# Reading the interface between a minibinder and a bacterial nucleic acid-binding protein

The starting design is a 74-residue minibinder that lays two helices against its target, a bacterial nucleic acid-binding protein.

Target sequence: MGTENVDRPAVADAGPLIHLHEVDALDQLGLFETLLVPKVVWQEATTAGRVPAAALRRLESVRQVDDPPAEQAVSFDLLDAGERACLRLCRHERIGLFLTDDLEAREAAQKEGIRPVGSLGIVLRANREGRLTKQTARRTLEALRDQSTLFVRPALVSRVIAKLKNG

Starting design: MSIAEIIKAILLRQFRRLLDAIAGEPDIVGAIRKVLSLVLSEAREVLGPEDWSELRQELMEEANRRYPEYDSSV

Folding the sequences together gives this model.
């Protein structure tokens, strides 16, 4: 897991930015040497997600980038704008690593051969690589459970229901 | 509580919220199967095979408790 991603950029969706910030673990994104964040995702995380823009800018690995042009939207029809921008960026830039906490975005990434990693996985990797002790990783996971908005309720619930009604 | 146990609790909580969100769906069994597939796919990232299998069984039992139409033995 860790060694194959040392020199490769990743693309981040808003979920991990928001959820890791909520539990004071945003700095664990330093695991990734380069994180590209599409403009639409940055706007979501820093407005509705309440992640301070300054906190993202202090992370040396994080780079805000323009949203890629729309090319093929059919395979991403049920994803939101940020998720679509992330997956298009992965395709355009040939990036194989996508940070997301959205379950349908994970599925879409996997179908494209793009490896999804969520906030839970980021905390586990931080512990495995020695950035967090086991005790701190456990407390961070408990905070994700108890104190964060880690779930796909607003977007996933709507998409699950829409897929059932339309399919 | 071990890290794996915490992760299973998080994923079970997420699953319960999804089960509530699909209430009233005409094809409740199909909705349950989709939600189960999504959560178990995330579980593959963060759990080893024994913990994953244990979580799968727990999720199926939870779905049956909430929606008796769902036969967790299948």
């Amino acid at each position: 897991m860790g060694t194959e991603n040392v020199d490769r950029p990743a693309v981040a969706d808003a979920g991990p930015l928001i959820h890791l910030h909520e539990v004071d673990a945003l700095d664990q994104l330093g695991l990734f040497e380069t994180l590209l964040v599409p403009k639409v995702v940055w706007q979501e995380a820093t407005t509705a997600g309440r992640v301070p823009a300054a906190a993202l800018r202090r992370l040396e690995s994080v780079r805000q980038v323009d949203d890629p042009p729309a090319e093929q939207a059919v395979s991403f029809d049920l994803l939101d704008a940020g998720e679509r921008a992330c997956l298009r960026l992965c395709r355009h830039e040939r990036i194989g690593l996508f940070l997301t906490d959205d379950l349908e975005a994970r599925e879409a990434a996997q179908k494209e051969g793009i490896r999804p990693v969520g906030s839970l996985g980021i905390v586990l990797r931080a512990n495995r690589e020695g950035r967090l002790t086991k005790q701190t990783a456990r407390r961070t996971l408990e905070a994700l459970r108890d104190q964060s908005t880690l779930f796909v309720r607003p977007a996933l619930v709507s998409r699950v229901i829409a897929k059932l009604k339309n399919g | 509580m071990s890290i794996a146990e915490i992760i299973k609790a998080i994923l079970l909580r997420q699953f319960r919220r999804l089960l509530d969100a699909i209430a009233g769906e005409p094809d409740i069994v199909g909705a349950i199967r989709k939600v189960l597939s999504l959560v178990l796919s995330e579980a593959r990232e963060v759990l080893g095979p024994e913990d994953w299998s244990e979580l799968r069984q727990e999720l199926m039992e939870e779905a049956n408790r909430r929606y008796p139409e769902y036969d967790s033995s299948v």

On binder helix 1, Ile3, Ile6, Ile7 and Ile10 cover a patch that includes target Leu120, Leu124, Arg138, Leu141 and Arg145. On binder helix 2, Leu38 and Glu42 rest against target Leu103, while Lys34 and Glu45 form salt bridges with target Glu107 and Arg106, respectively.

All structures and outcomes here are computed, and none has been checked by experiment. Each trial edits the binder and is compared with the baseline, the best design so far.

## Helix 2 and its neighbours

Q: In trial 1, what follows from changing methionine 1 to leucine and glutamate 45 to proline?

A: The pair is predicted to be strongly deleterious, and the binder can no longer be placed reliably. Binder Met1 only grazes the target, whereas Glu45 pairs with target Arg106 and hydrogen-bonds to the target Gly118 backbone. Proline offers neither interaction and tends to break helices, making it the likelier cause.

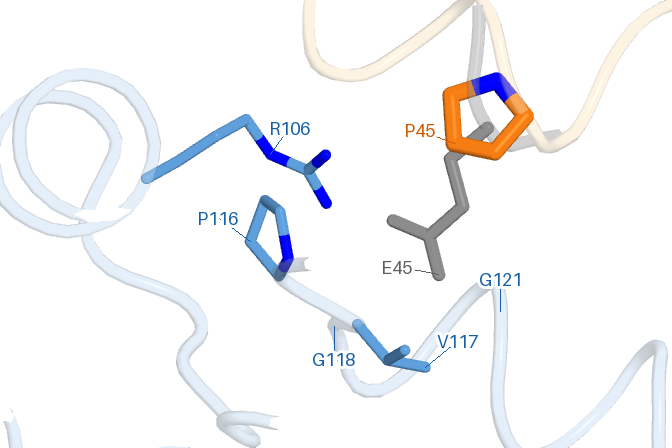
Glutamate 45 to proline, with the old side chain gray, the new one orange, and target Arg106, Val117 and Gly118 blue. Here and below, any dashes link polar atoms that lie close in one sampled model; the description keeps to bonds found in a majority of the models.

Q: Trial 2 changes isoleucine 10 to leucine and valine 46 to serine. What happens?

A: A strongly deleterious effect is predicted, with no dependable binding position. In the baseline, both binder residues touch target Leu120. Reshaping one and making the other polar may spoil a shared hydrophobic patch.

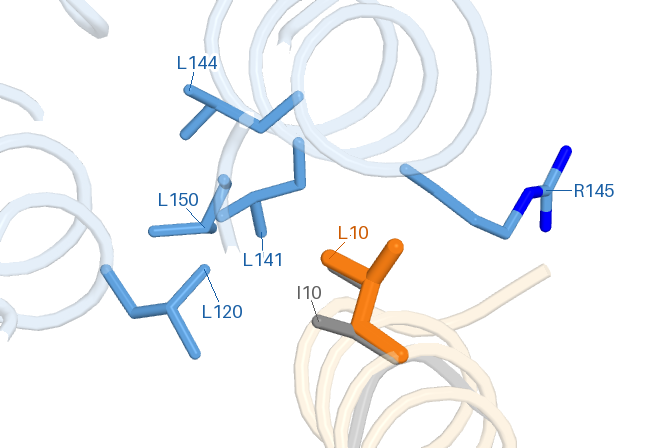
Isoleucine 10 to leucine, laid onto the baseline pose near target Leu120, Leu141 and Arg145.

Q: How does trial 3 fare with glycine 30 to valine, leucine 38 to asparagine and glutamate 45 to valine?

A: It is predicted to be strongly deleterious. Binder Asn38 keeps leucine's contact with target Leu103 but loses target Glu104 and Glu107. Binder Val30 and Val45 find no lasting partner, and the salt bridges from positions 34 and 45 disappear.

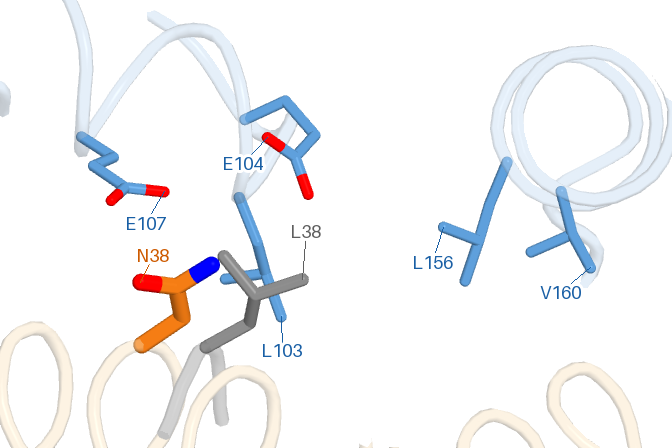
Leucine 38 to asparagine beside target Leu103, Glu104 and Glu107.

Q: What comes of trial 4, with arginine 17 to lysine, glutamate 42 to arginine and glutamate 45 to leucine?

A: The prediction is strongly deleterious, and the binder's placement becomes uncertain. Target Arg106 would lose its acidic partner and gain a positive neighbour, a plausible penalty.

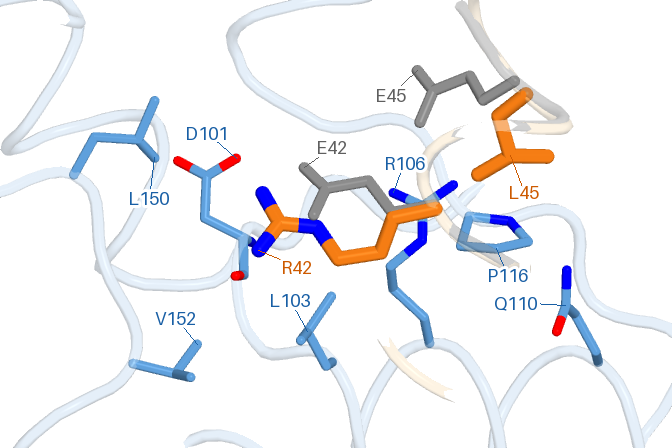
Glutamate 45 to leucine and glutamate 42 to arginine, laid onto the baseline pose near target Asp101 and Arg106.

Q: Trial 5 changes valine 39 to isoleucine and glutamate 42 to glutamine. What is the effect?

A: The pair is predicted to be beneficial and enters the baseline. Binder Gln42 keeps the contacts with target Leu103 and Arg106 without placing a negative charge near target Asp101, which probably relieves repulsion. Binder position 39 remains marginal, while Lys34 gains contact with target Leu164.

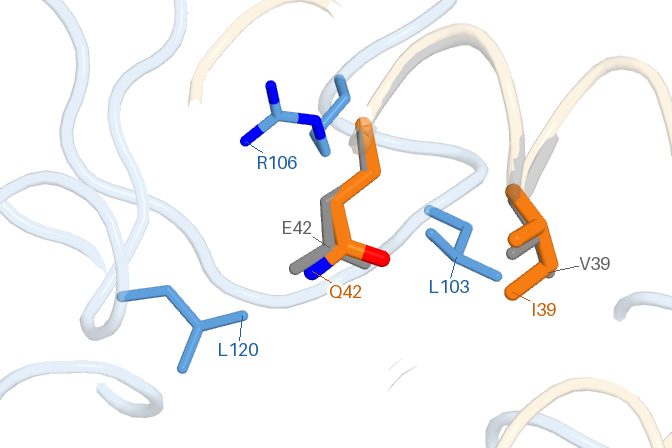
Glutamate 42 to glutamine and valine 39 to isoleucine, with target Leu103, Arg106 and Leu120.

Q: What about trial 6, with isoleucine 10 to leucine, lysine 34 to asparagine and isoleucine 39 to valine?

A: Together they are predicted to be strongly deleterious, leaving no trustworthy pose. Asparagine cannot keep the salt bridge to target Glu107. Binder Leu10 also appears in trial 2 and may fit poorly by target Leu120, but neither trial isolates it.

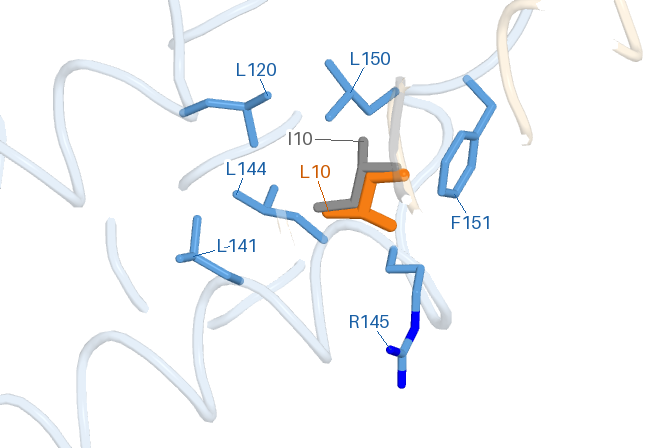
Isoleucine 10 to leucine, laid onto the baseline pose near target Leu120, Arg145 and Phe151.

## The target's last helix and the Arg106 site

Q: Trial 7 changes leucine 18 to phenylalanine and glutamate 45 to methionine. How does it compare?

A: It is predicted to be deleterious. Binder Phe18 turns a marginal position into contact with target Val152 and Val157. However, binder Met45 trades the salt bridge and backbone hydrogen bond for contact with target Arg115, a loss that may outweigh the gain.

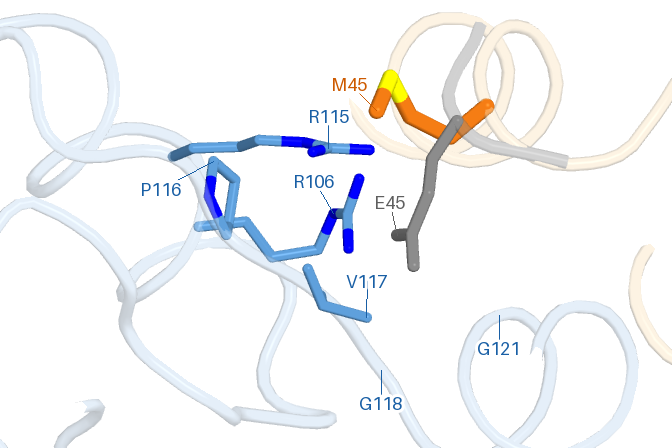
Glutamate 45 to methionine near target Arg106, Arg115 and Gly118.

Q: In trial 8, what follows from lysine 34 to tyrosine and valine 35 to phenylalanine?

A: A beneficial effect is predicted, and both edits carry forward. Binder Tyr34 gives up the salt bridge to target Glu107 but hydrogen-bonds to target Glu104 and meets target Val160. Binder Phe35 lies against target Val157 and Val160, where valine hardly reaches. The rings probably bury this hydrophobic surface more fully.

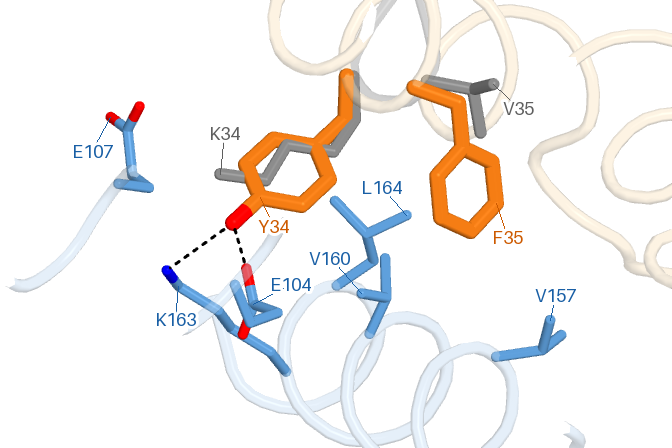
Lysine 34 to tyrosine and valine 35 to phenylalanine, with target Glu104, Val157 and Val160.

Q: How does trial 9 fare with methionine 1 to tryptophan and glutamate 25 to valine?

A: The prediction is deleterious. Binder Trp1 makes fuller contact with target Arg138, and binder Val25 still touches target Ile161. Binder Arg17 loses target Phe151, but the contacts give no clear explanation.

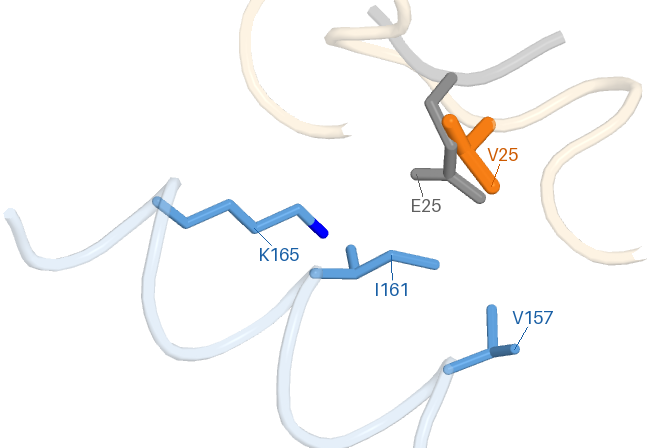
Glutamate 25 to valine near target Ile161 and Lys165.

Q: Trial 10 changes glutamate 25 to aspartate and glutamate 45 to threonine. What happens?

A: These edits are predicted to be strongly deleterious. Binder Asp25 loses target Ile161, and binder Thr45 merely brushes target Arg106, without the salt bridge or backbone hydrogen bond. Both replacements appear to lack reach, and threonine also lacks the charge.

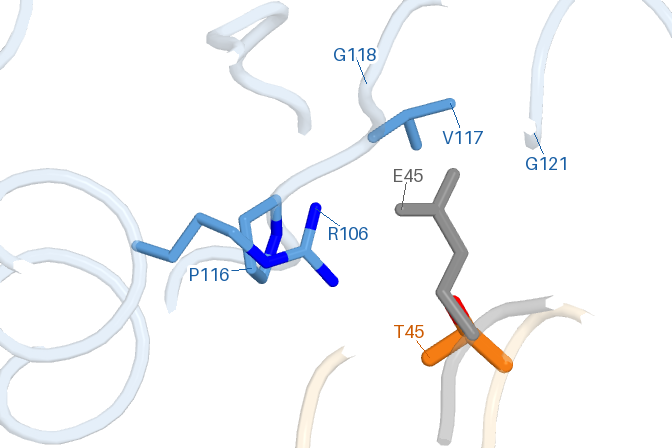
Glutamate 45 to threonine near target Arg106, Val117 and Gly118.

## The middle of helix 1, alongside helix 2

Q: What comes of trial 11, with arginine 13 to lysine and leucine 18 to valine?

A: The pair is predicted to be neutral, so the baseline stays. Binder Lys13 preserves the hydrogen bond to the target Arg145 backbone and adds contact with target Phe151. Binder Val18 still meets target Val152. Similar chemistry seems to do similar work.

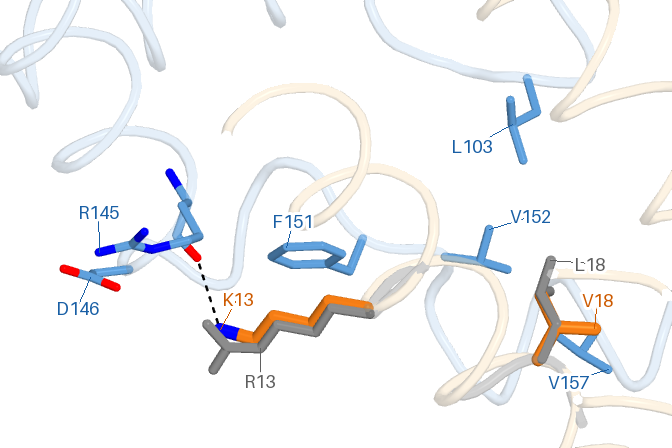
Arginine 13 to lysine and leucine 18 to valine, with target Arg145, Phe151 and Val152.

Q: What about trial 12, with arginine 13 to lysine, leucine 18 to isoleucine and glutamine 42 to histidine?

A: The predicted effect is strongly deleterious. The binder shifts, and all three positions lose their stable target contacts. Since Lys13 is tolerated in trial 11, suspicion falls on Ile18 or on His42, whose ring may not fit beside target Leu103 and Arg106.

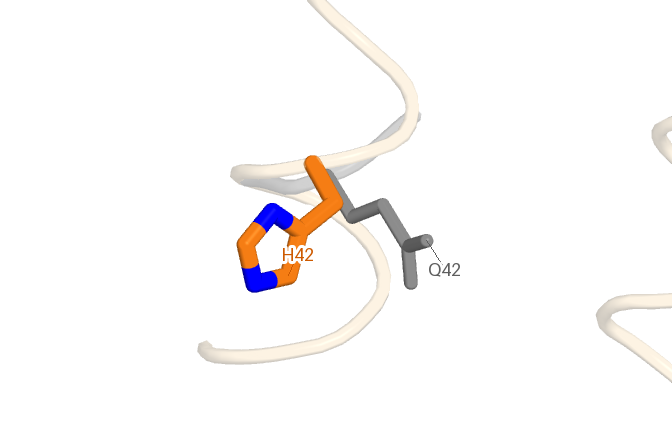
Glutamine 42 to histidine, with the old binder laid onto the new pose and no target residue near enough to draw.

Q: Trial 13 changes leucine 18 to tyrosine and glutamate 45 to tryptophan. What is the effect?

A: It is predicted to be strongly deleterious. Binder Tyr18 adds contact with target Val157, but binder Trp45 sits against target Arg115 and forfeits glutamate's polar bonds. As in trial 7, extra bulk seems a poor substitute for them.

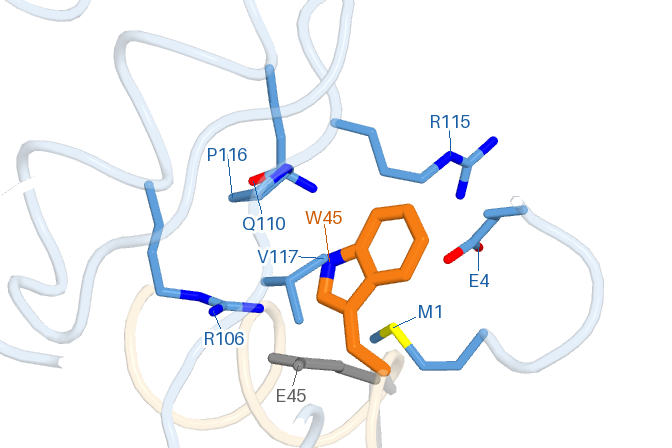
Glutamate 45 to tryptophan near target Arg106, Arg115 and Val117.

Q: How does trial 14 fare with leucine 18 to glycine and glutamate 45 to lysine?

A: The prediction is strongly deleterious, and no reliable complex emerges. Glycine removes the side chain that meets target Val152 and may loosen helix 1. Lysine would bring a like charge to target Arg106.

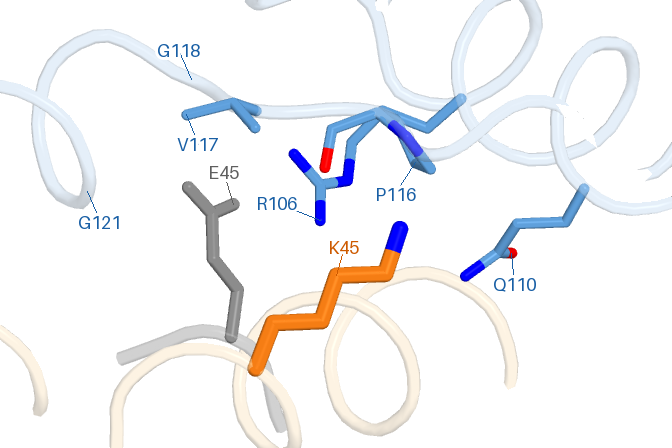
Glutamate 45 to lysine, laid onto the baseline pose near target Arg106 and Gly118.

## Helix 1 and the surface around target Arg138

Q: In trial 15, what follows from isoleucine 3 to methionine, leucine 18 to valine and alanine 21 to methionine?

A: The set is predicted to be beneficial and joins the baseline. Binder Met3 keeps target Arg138 and Leu141 and extends to target Lys134 and Ala137. Binder Met21 adds target Pro154, while Val18 retains target Val152. The methionines' reach probably helps, though neither is tested alone.

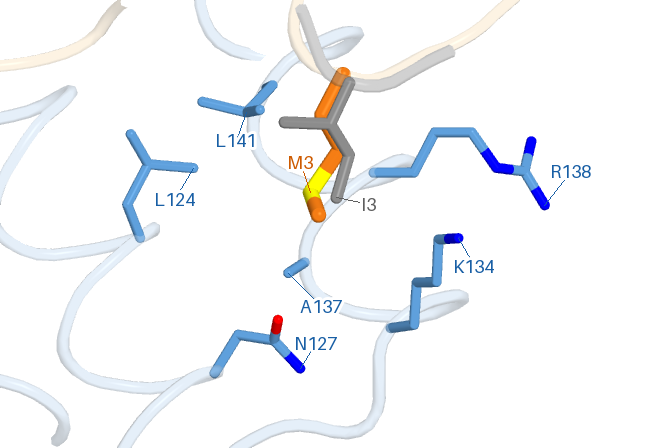
Isoleucine 3 to methionine among target Lys134, Ala137, Arg138 and Leu141.

Q: Trial 16 changes isoleucine 6 to glutamate and isoleucine 10 to alanine. How does it compare?

A: A deleterious effect is predicted. Binder Glu6 gains a salt bridge to target Arg145 but lies near the like charge of target Glu142. Binder Ala10 keeps isoleucine's partners yet presumably buries less surface, and Met3 loses target Lys134 and Ala137.

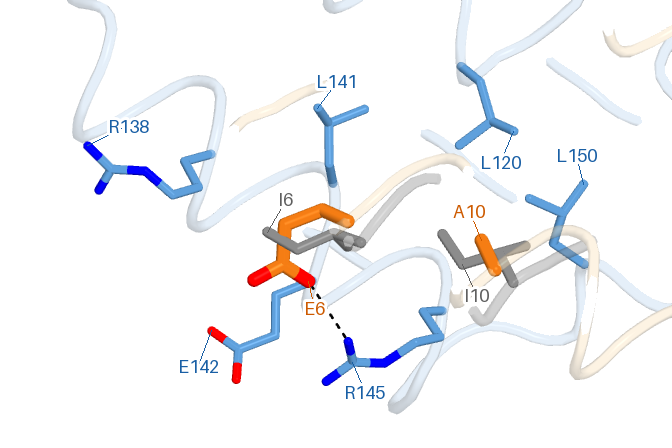
Isoleucine 6 to glutamate and isoleucine 10 to alanine, with target Leu120, Glu142 and Arg145.

Q: What comes of trial 17, with methionine 1 to tryptophan and isoleucine 6 to arginine?

A: The pair is predicted to be deleterious. Binder Trp1 stays peripheral. Binder Arg6 pairs with target Glu142, but approaches the like charge of target Arg138 and loses target Leu141. With trial 16, this suggests that either charge meets repulsion on this mixed surface.

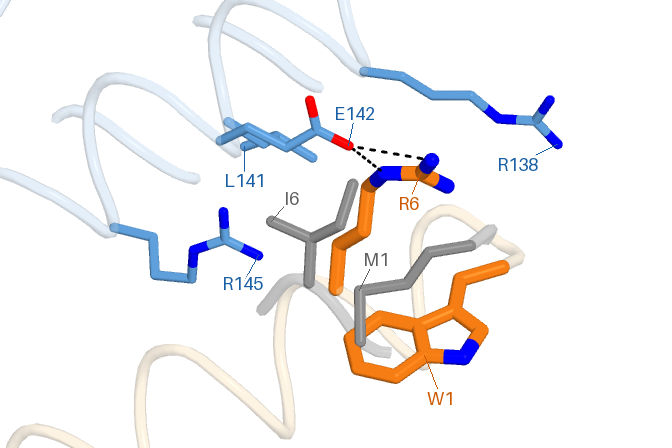
Isoleucine 6 to arginine and methionine 1 to tryptophan, with target Arg138, Leu141 and Glu142.

## The whole interface

The best design comes from trial 15 and carries Met3, Val18, Met21, Tyr34, Phe35, Ile39 and Gln42. Relative to the start, these edits together are predicted to be strongly beneficial, and the interface is modelled with confidence.

Final design: MSMAEIIKAILLRQFRRVLDMIAGEPDIVGAIRYFLSLILSQAREVLGPEDWSELRQELMEEANRRYPEYDSSV

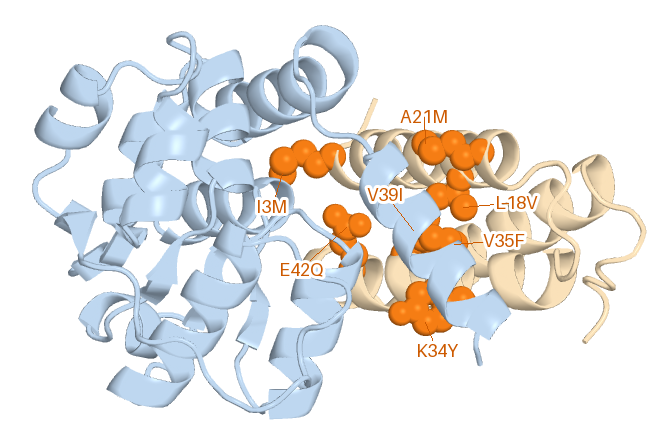
The final complex, with the target pale blue, the binder pale orange and side chains that differ from the start as orange spheres.

On binder helix 2, the predictions favor glutamate at 45, facing target Arg106 and the Gly118 backbone. Every trial replacing it fares worse, although none changes it alone. They also favor uncharged glutamine at 42 near target Asp101, aromatic rings at 34 and 35 over target Val160, and keeping the binder's hydrophobic Leu38 and Val46.

On binder helix 1, they favor hydrophobic side chains at 3, 6, 7 and 10 across the patch around target Leu120 and Leu141. Methionine suits 3 and 21, and leucine or valine suits 18. Because the edits come in groups, these preferences remain inferences. With that caution, the predictions argue against a charge at 6, arginine or histidine at 42, and trading the polar bonds of binder Glu45 for hydrophobic contact.